Biochemist: The target is a bacterial HU family DNA-binding protein.

Its sequence is: MDRTTSWERRGRPFPVDGRGCREAGALGADIPSLRPERQTTMNKQELIDSVADGAELTKADAGRAVDAVVSTISDALRAGEKVAITGFGSFEVRERAARTGRNPQTGATMQVPASKAPAFKAGKGLKDAVR

The starting minibinder is: SSERAARTGAMLAQIHLDLARTVKSKRLKKRLLRTARSIANNRKNPRVKRIFRRAARIVRRMVARTPEGPDDADDDQ

The two are predicted to dock like this:
């Protein structure tokens, strides 16, 4: 009687179930295939609010600071300039030459036209922050 | 926390000044300098003001020597 009861409590592999449940805990809130690579997306206003809190600025001053950085990078890239932010990374426009490729939907050969795309290269400081 | 906020504000102002040194447009240099000044006028931290004064002297000279571009007379909005 006691042996059976005690053995059942002691013999139960508790940690495995808890670990599995914890990982599945994102099950109802997050669908990784439908979300950005981050669990949530911070919009511009939320970024401004975080800057205001972190630098002890008014939201208006933080908004002006964020807007100035974003518009400056956009305008510089439009003009063909690169932008480097020390300790964070750099922004540039990359050109891709026209090429022949395959349509992933149909498998047919197709021409891929030349294009320009903005690109970001993370610096060491940012890479270290996420690793 | 006040010290951390001062460091964050100083870094934010420095980013604006570094961008102002980098971009070619006189209008963008002026906007970035003006924004860095607003950040530096946070009276809680004389260190941010010191960083601004030192770096802004360089940027102001660059602004004065930068010719007006076709779009610099107006916002490029």

Every structure here is predicted, and every verdict on binding is computed from those structures rather than measured.

How does the binder fare with T22Y?

Structural biologist: It underperforms the starting design in silico. Thr22, in the binder's first helix, only grazes the target's Glu81 and Lys82, and with tyrosine the prediction finds no reliable placement for the binder. A large ring may not fit there.

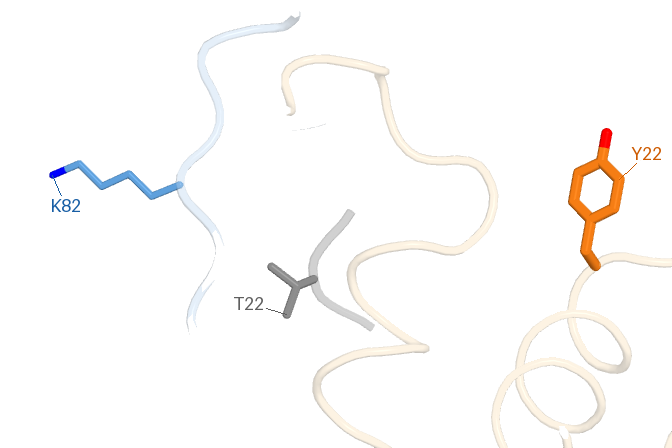
T22Y is overlaid on the earlier pose near target Lys82, with the old side chain gray, the new one orange and the target blue. In every panel, a dashed line is a polar contact in that particular model; the text goes by what most predictions agree on, which may be fewer bonds.

Biochemist: What about R31F+K44R+D76A?

Structural biologist: That candidate comes out far behind in the prediction, with no dependable binding mode. Arg31, in the binder's second helix, originally hydrogen-bonds to target Ser71. In the binder's loops, Lys44 brushes target Glu56 and Asp76 has no steady partner. Phenylalanine cannot form that hydrogen bond, but the effects aren't separable.

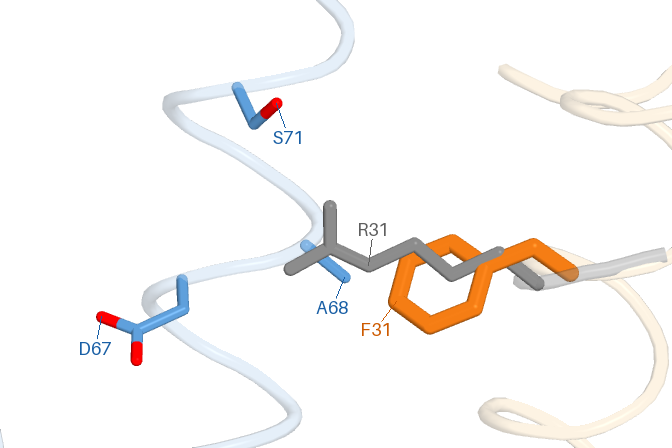
R31F is shown with target Asp67, Ala68 and Ser71.

Biochemist: And L32E?

Structural biologist: It is a poorer predicted binder, and its placement is uncertain. Leu32 in the second helix rests against the target's Ala68 and Thr72. Burying a carboxylate there probably costs hydration with little in return.

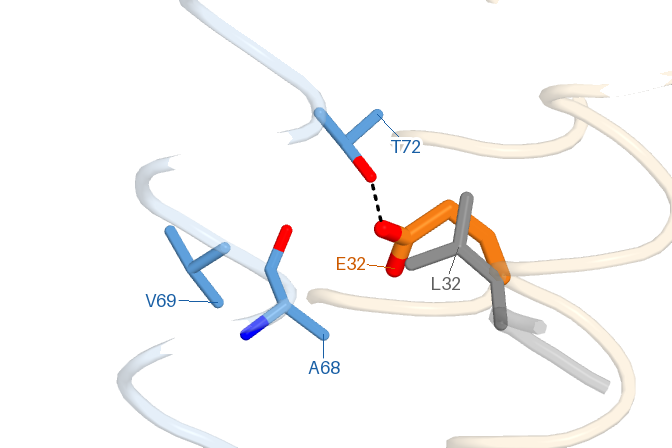
L32E appears beside target Ala68, Val69 and Thr72.

Biochemist: What does R31S do?

Structural biologist: It underperforms in silico and isn't docked with confidence. Serine can hydrogen-bond, but is probably too short to reach target Ser71 as the binder's arginine does.

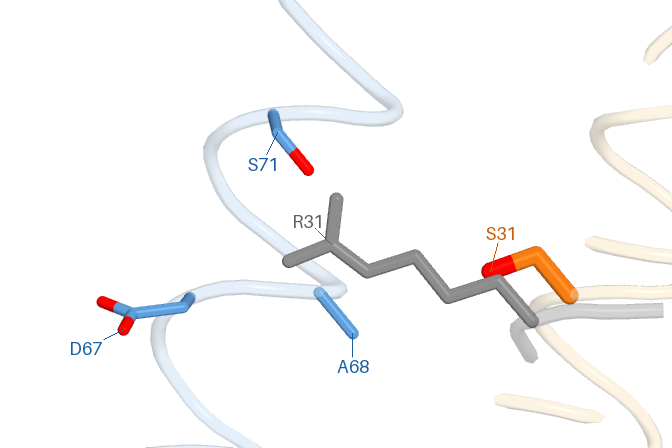
Target Asp67, Ala68 and Ser71 accompany R31S.

Biochemist: How about G9F?

Structural biologist: It comes out behind in the prediction. Gly9 in the first helix lightly touches target Ala55, and with phenylalanine no clear arrangement emerges. Glycine is usually a poor helix former, but here its small size may let the target approach.

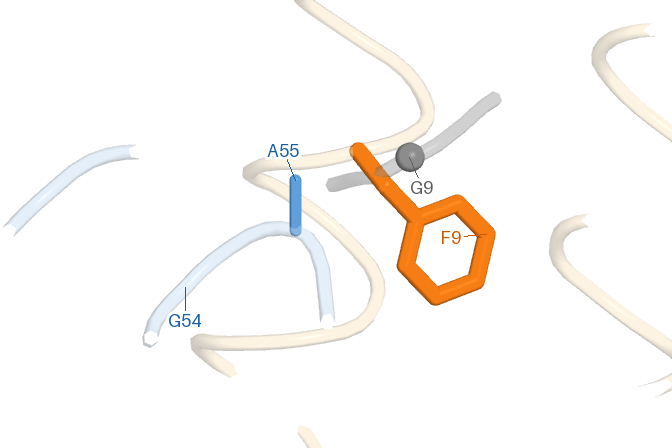
G9F is drawn with target Gly54 and Ala55.

Biochemist: And G9W at the same position?

Structural biologist: That is a far poorer predicted binder than the start, again without a settled placement. The larger ring brings a larger setback, consistent with limited room near target Ala55.

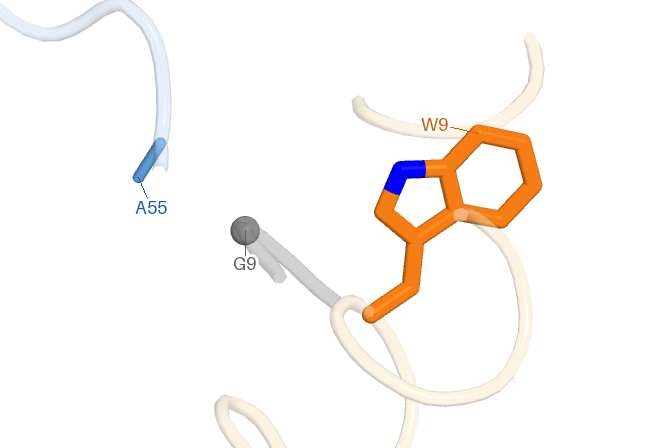
G9W is superimposed on the earlier pose beside target Ala55.

Biochemist: What happens with I15W+S38R?

Structural biologist: The pair underperforms in silico. Binder Ile15 lies against Ile85 on a target strand, and Ser38 in the second helix hydrogen-bonds to target Asp61. Tryptophan might crowd the strand, but the new complex is too uncertain to read, and neither substitution can be singled out.

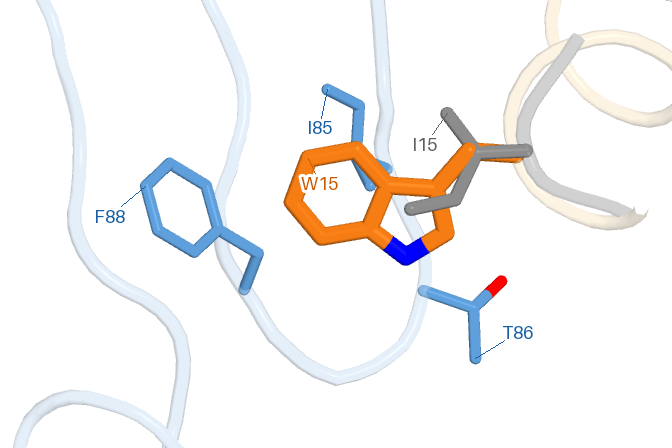
I15W is shown with target Ile85, Thr86 and Phe88.

Biochemist: How does G9K+R31Q+D76Y compare?

Structural biologist: It falls far behind in the prediction and has no trustworthy docking. It puts a long side chain near target Ala55 and removes the arginine that bonds to target Ser71. Single substitutions at both positions also lose, so both may contribute. The part played by binder Tyr76 is unknown.

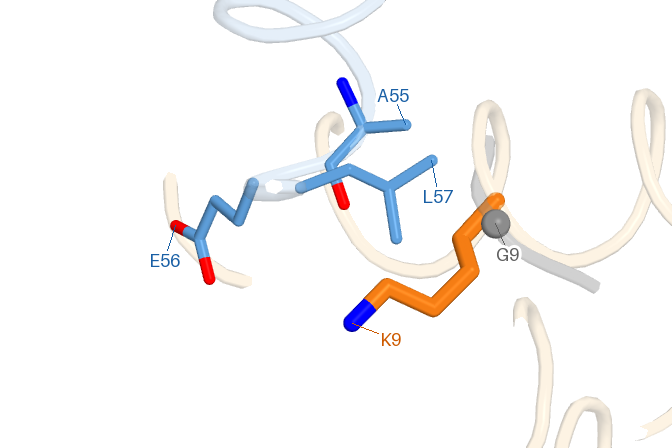
G9K appears with target Ala55, Glu56 and Leu57.

Biochemist: What about L19W?

Structural biologist: It is a much poorer predicted binder, so the start remains the best design so far. Leu19 in the first helix meets target Val69, whereas the tryptophan version cannot be placed reliably. The indole is hydrophobic too, but presumably doesn't match this surface in shape.

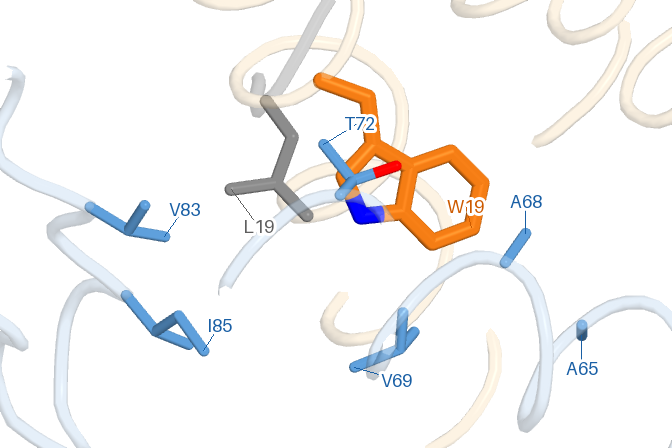
L19W is drawn among target Ala65, Ala68, Val69, Thr72, Val83 and Ile85.

Biochemist: And D76N?

Structural biologist: It outperforms the start in silico and becomes the best design so far. Neither aspartate nor asparagine at this position in the binder's tail makes a lasting contact with the target. A negative charge disappears, but the contacts don't explain the gain.

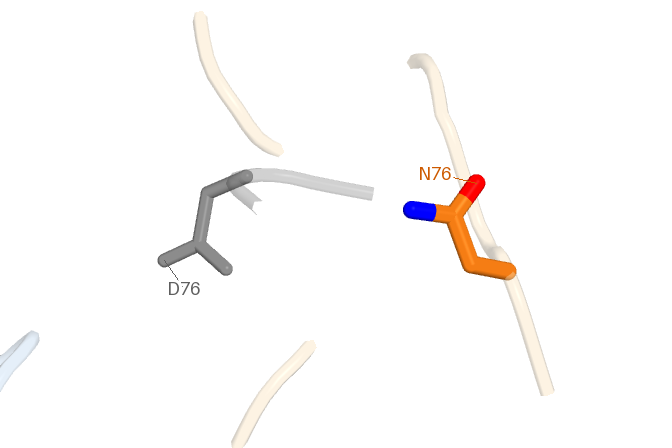
D76N is shown with the old binder laid onto the new pose and no target residue close enough to draw.

Biochemist: With Asn76 carried forward, what does T8F+L19E+T22M do?

Structural biologist: It underperforms badly in silico, leaving the binding mode unresolved. Beforehand, binder Thr8 sits against target Gly54 and Ala55, Leu19 meets target Val69, and Thr22 skims target Lys82. A charge facing valine looks costly, although added bulk at the other positions could also matter.

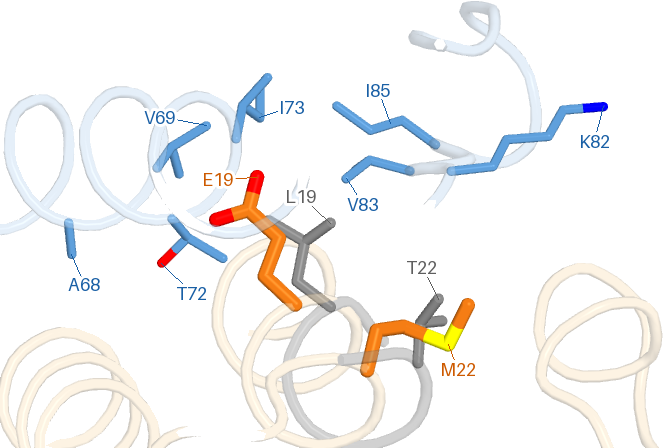
L19E+T22M is overlaid on the earlier pose with target Ala68, Val69, Thr72, Ile73, Lys82, Val83 and Ile85.

Biochemist: How does R31K fare?

Structural biologist: It comes out behind in the prediction. In the best design so far, binder Arg31 leans on target Ala68, and lysine keeps both that contact and the charge, so the contacts leave the loss unexplained. Arginine's reach and broader hydrogen-bonding group may matter, which would also fit the serine, glutamine and phenylalanine candidates.

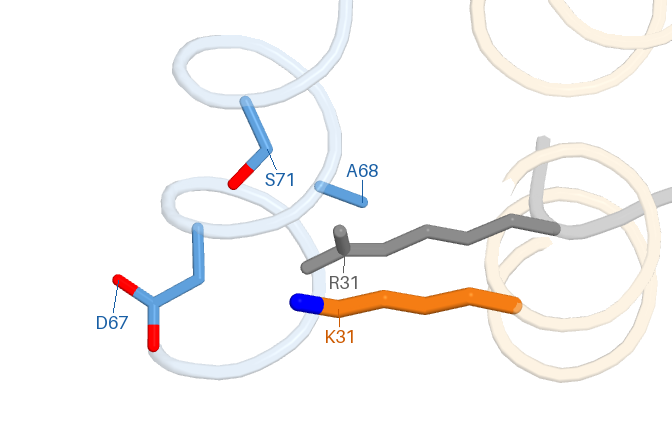
R31K appears beside target Asp67, Ala68 and Ser71.

Biochemist: What about L32Y+S38N?

Structural biologist: That is a far poorer predicted binder, with no convincing placement. Binder Leu32 fits against target Ala68 and Thr72, while Ser38 at this stage only brushes target Asp61. Tyrosine may be too bulky against the target helix, though the asparagine could share responsibility.

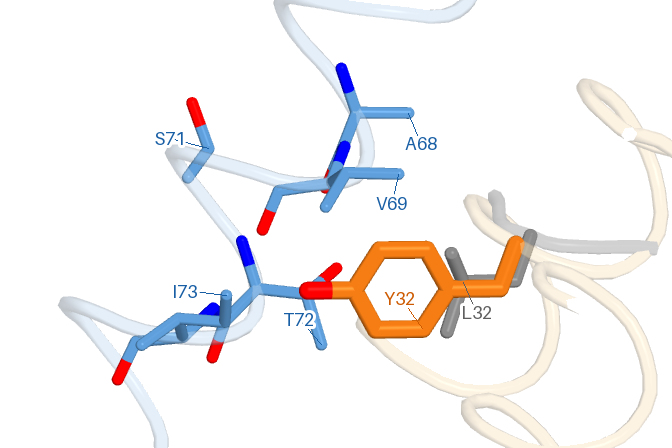
L32Y is superimposed on the earlier pose with target Ala68, Val69, Ser71, Thr72 and Ile73.

Biochemist: And H16Y+T22S?

Structural biologist: This candidate comes out ahead in the prediction, and both first-helix substitutions are kept. Like histidine, Tyr16 hydrogen-bonds to the backbone of target Ala65 and contacts Ala65 and Val69, but it also reaches Ala68. Where threonine only skims target Lys82, Ser22 nestles against target Val83 and hydrogen-bonds to the backbone of Ala84.

Elsewhere, binder Asp18 gains hydrogen bonds to the backbone and side chain of target Thr86, and binder Thr8 bonds to the backbone of target Gly54. Binder Leu12 loses target Ala65, while binder Arg31 and Leu32 lose target Ala68. The smaller serine may let the helix settle against the target strand, but the credit belongs to the pair.

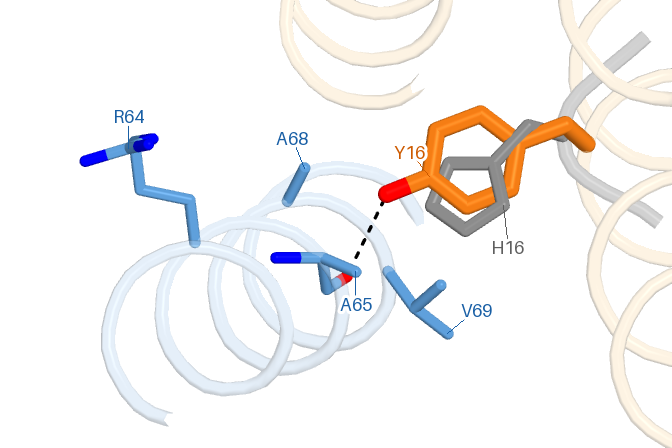
H16Y is shown with target Arg64, Ala65, Ala68 and Val69.

Biochemist: What does D18E do on that background?

Structural biologist: It underperforms in silico. Glutamate in the first helix keeps the hydrogen bonds to target Thr86 but loses contact with Ile85, and binder Ser22 loses target Val83 and Ala84. New contacts from binder Thr35 to target Arg64 and Ala65, and from binder Ser38 to target Asp61, don't compensate. The extra methylene may push the helix away from the strand.

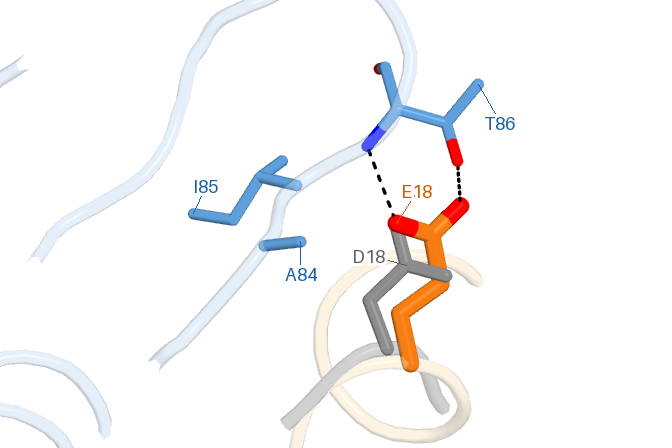
Target Ala84, Ile85 and Thr86 are drawn with D18E.

Biochemist: How about T8V?

Structural biologist: It is a better predicted binder and is carried forward. Valine, early in the first helix, gives up threonine's hydrogen bond to the backbone of target Gly54 but still lies against Gly54 and Ala55. Binder Thr35 also picks up target Arg64. A nonpolar side chain of similar size seems to suit this patch better.

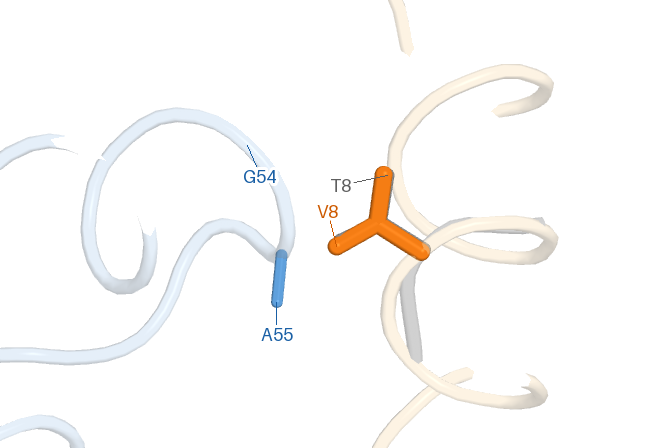
T8V appears beside target Gly54 and Ala55.

Biochemist: What happens with T35V+S38R+R43S?

Structural biologist: It outperforms the best design so far in silico and takes its place. In the second helix, Val35 keeps only target Ala65 from threonine's contacts with Arg64, Ala65 and Ala68. Binder Arg38 replaces serine's hydrogen bond to target Arg64 with side-chain packing, despite the like charges. In the binder's loop, Ser43 grazes target Glu56, where arginine has no steady partner.

Binder Arg31 also regains target Ala68, and binder Ile39 meets target Leu57. The second helix may be better seated, but no substitution is isolated. S38R also appears in an earlier losing pair, so its own value is unclear.

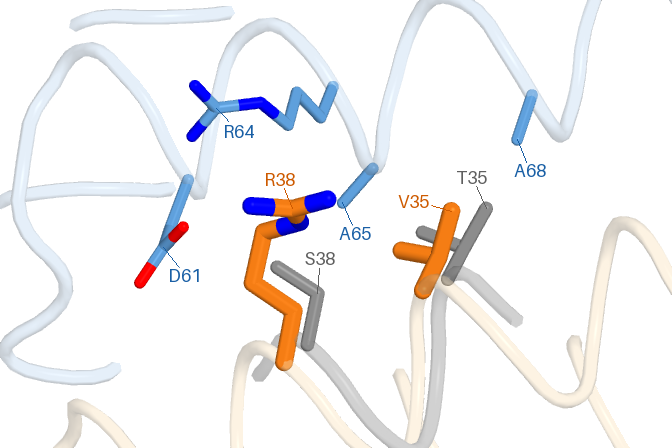
T35V+S38R is shown with target Asp61, Arg64, Ala65 and Ala68.

Biochemist: And D18L?

Structural biologist: That is a poorer predicted binder. Leucine touches target Ile85 and Thr86 but cannot make aspartate's hydrogen bonds. Binder Leu19 gains target Ile85 and binder Leu28 gains target Thr72 and Ala76, while binder Ile15 and Ser22 lose their packing with target Val69 and Val83, respectively. Together with D18E, this suggests that both polarity and short length matter here.

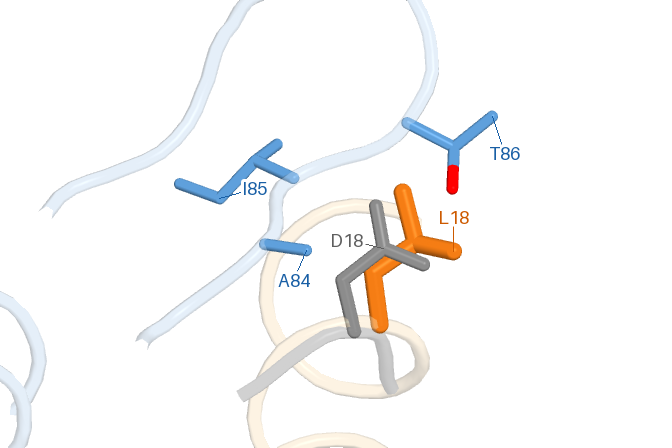
D18L is drawn beside target Ala84, Ile85 and Thr86.

Biochemist: What does I39F do?

Structural biologist: It comes out far behind in the prediction. Ile39 in the second helix touches target Leu57, and phenylalanine extends that to Asp61 and Ala65. However, the binder's Ala5, Ile15 and Tyr16 lose packing with target Ala55, Val69 and Ala65, respectively. The ring may gain its local contacts by wedging the first helix away.

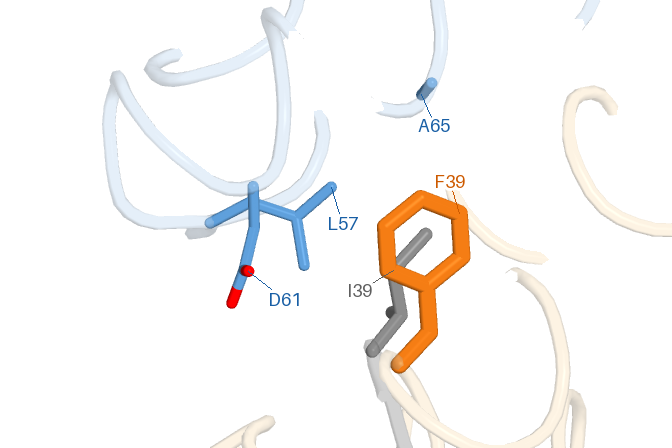
I39F appears with target Leu57, Asp61 and Ala65.

Biochemist: Which design is best overall?

Structural biologist: The one carrying T8V+H16Y+T22S+T35V+S38R+R43S+D76N. It is a far better predicted binder than the start, and its interface is modelled with confidence.

Its sequence is: SSERAARVGAMLAQIYLDLARSVKSKRLKKRLLRVARRIANNSKNPRVKRIFRRAARIVRRMVARTPEGPDDADDNQ

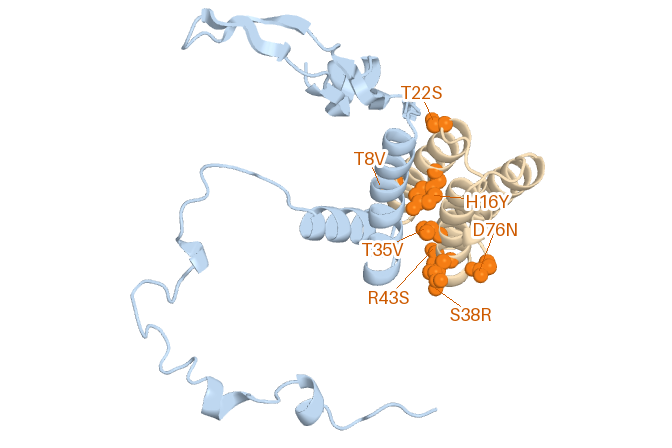
The final complex shows the target in pale blue and the binder in pale orange, with side chains that differ from the start as orange spheres.

Biochemist: So what does this target want from a binder?

Structural biologist: The predictions favor moderately sized nonpolar side chains across much of the interface. On the first helix, Val8 covers target Gly54 and Ala55, Ile15 meets target Val69 and Ile85, and Leu19 meets target Val69 and Ile73. On the second, Leu32, Val35 and Ile39 face target Thr72, Ala65 and Leu57, respectively.

They also favor polar groups with a suitable reach: binder Asp18 for target Thr86, and the jointly introduced Tyr16 and Ser22 for the target backbone at Ala65 and Ala84. Binder Arg31, which in the final model bonds to target Ser71 and forms a salt bridge with Asp75, is preferred even over lysine. Around the edge, the binder's Arg4, Lys24, Asn42 and Asn45 make polar contacts with target Asp53, Glu81, Asp61 and Glu56, though no candidate tests them.

The predictions disfavor bulk at binder position 9, a negative charge at 32, and aromatic rings at 19, 22 or 39. Tyr16 is the only aromatic substitution retained. Elsewhere, they favor side chains compact enough to keep both helices against the target.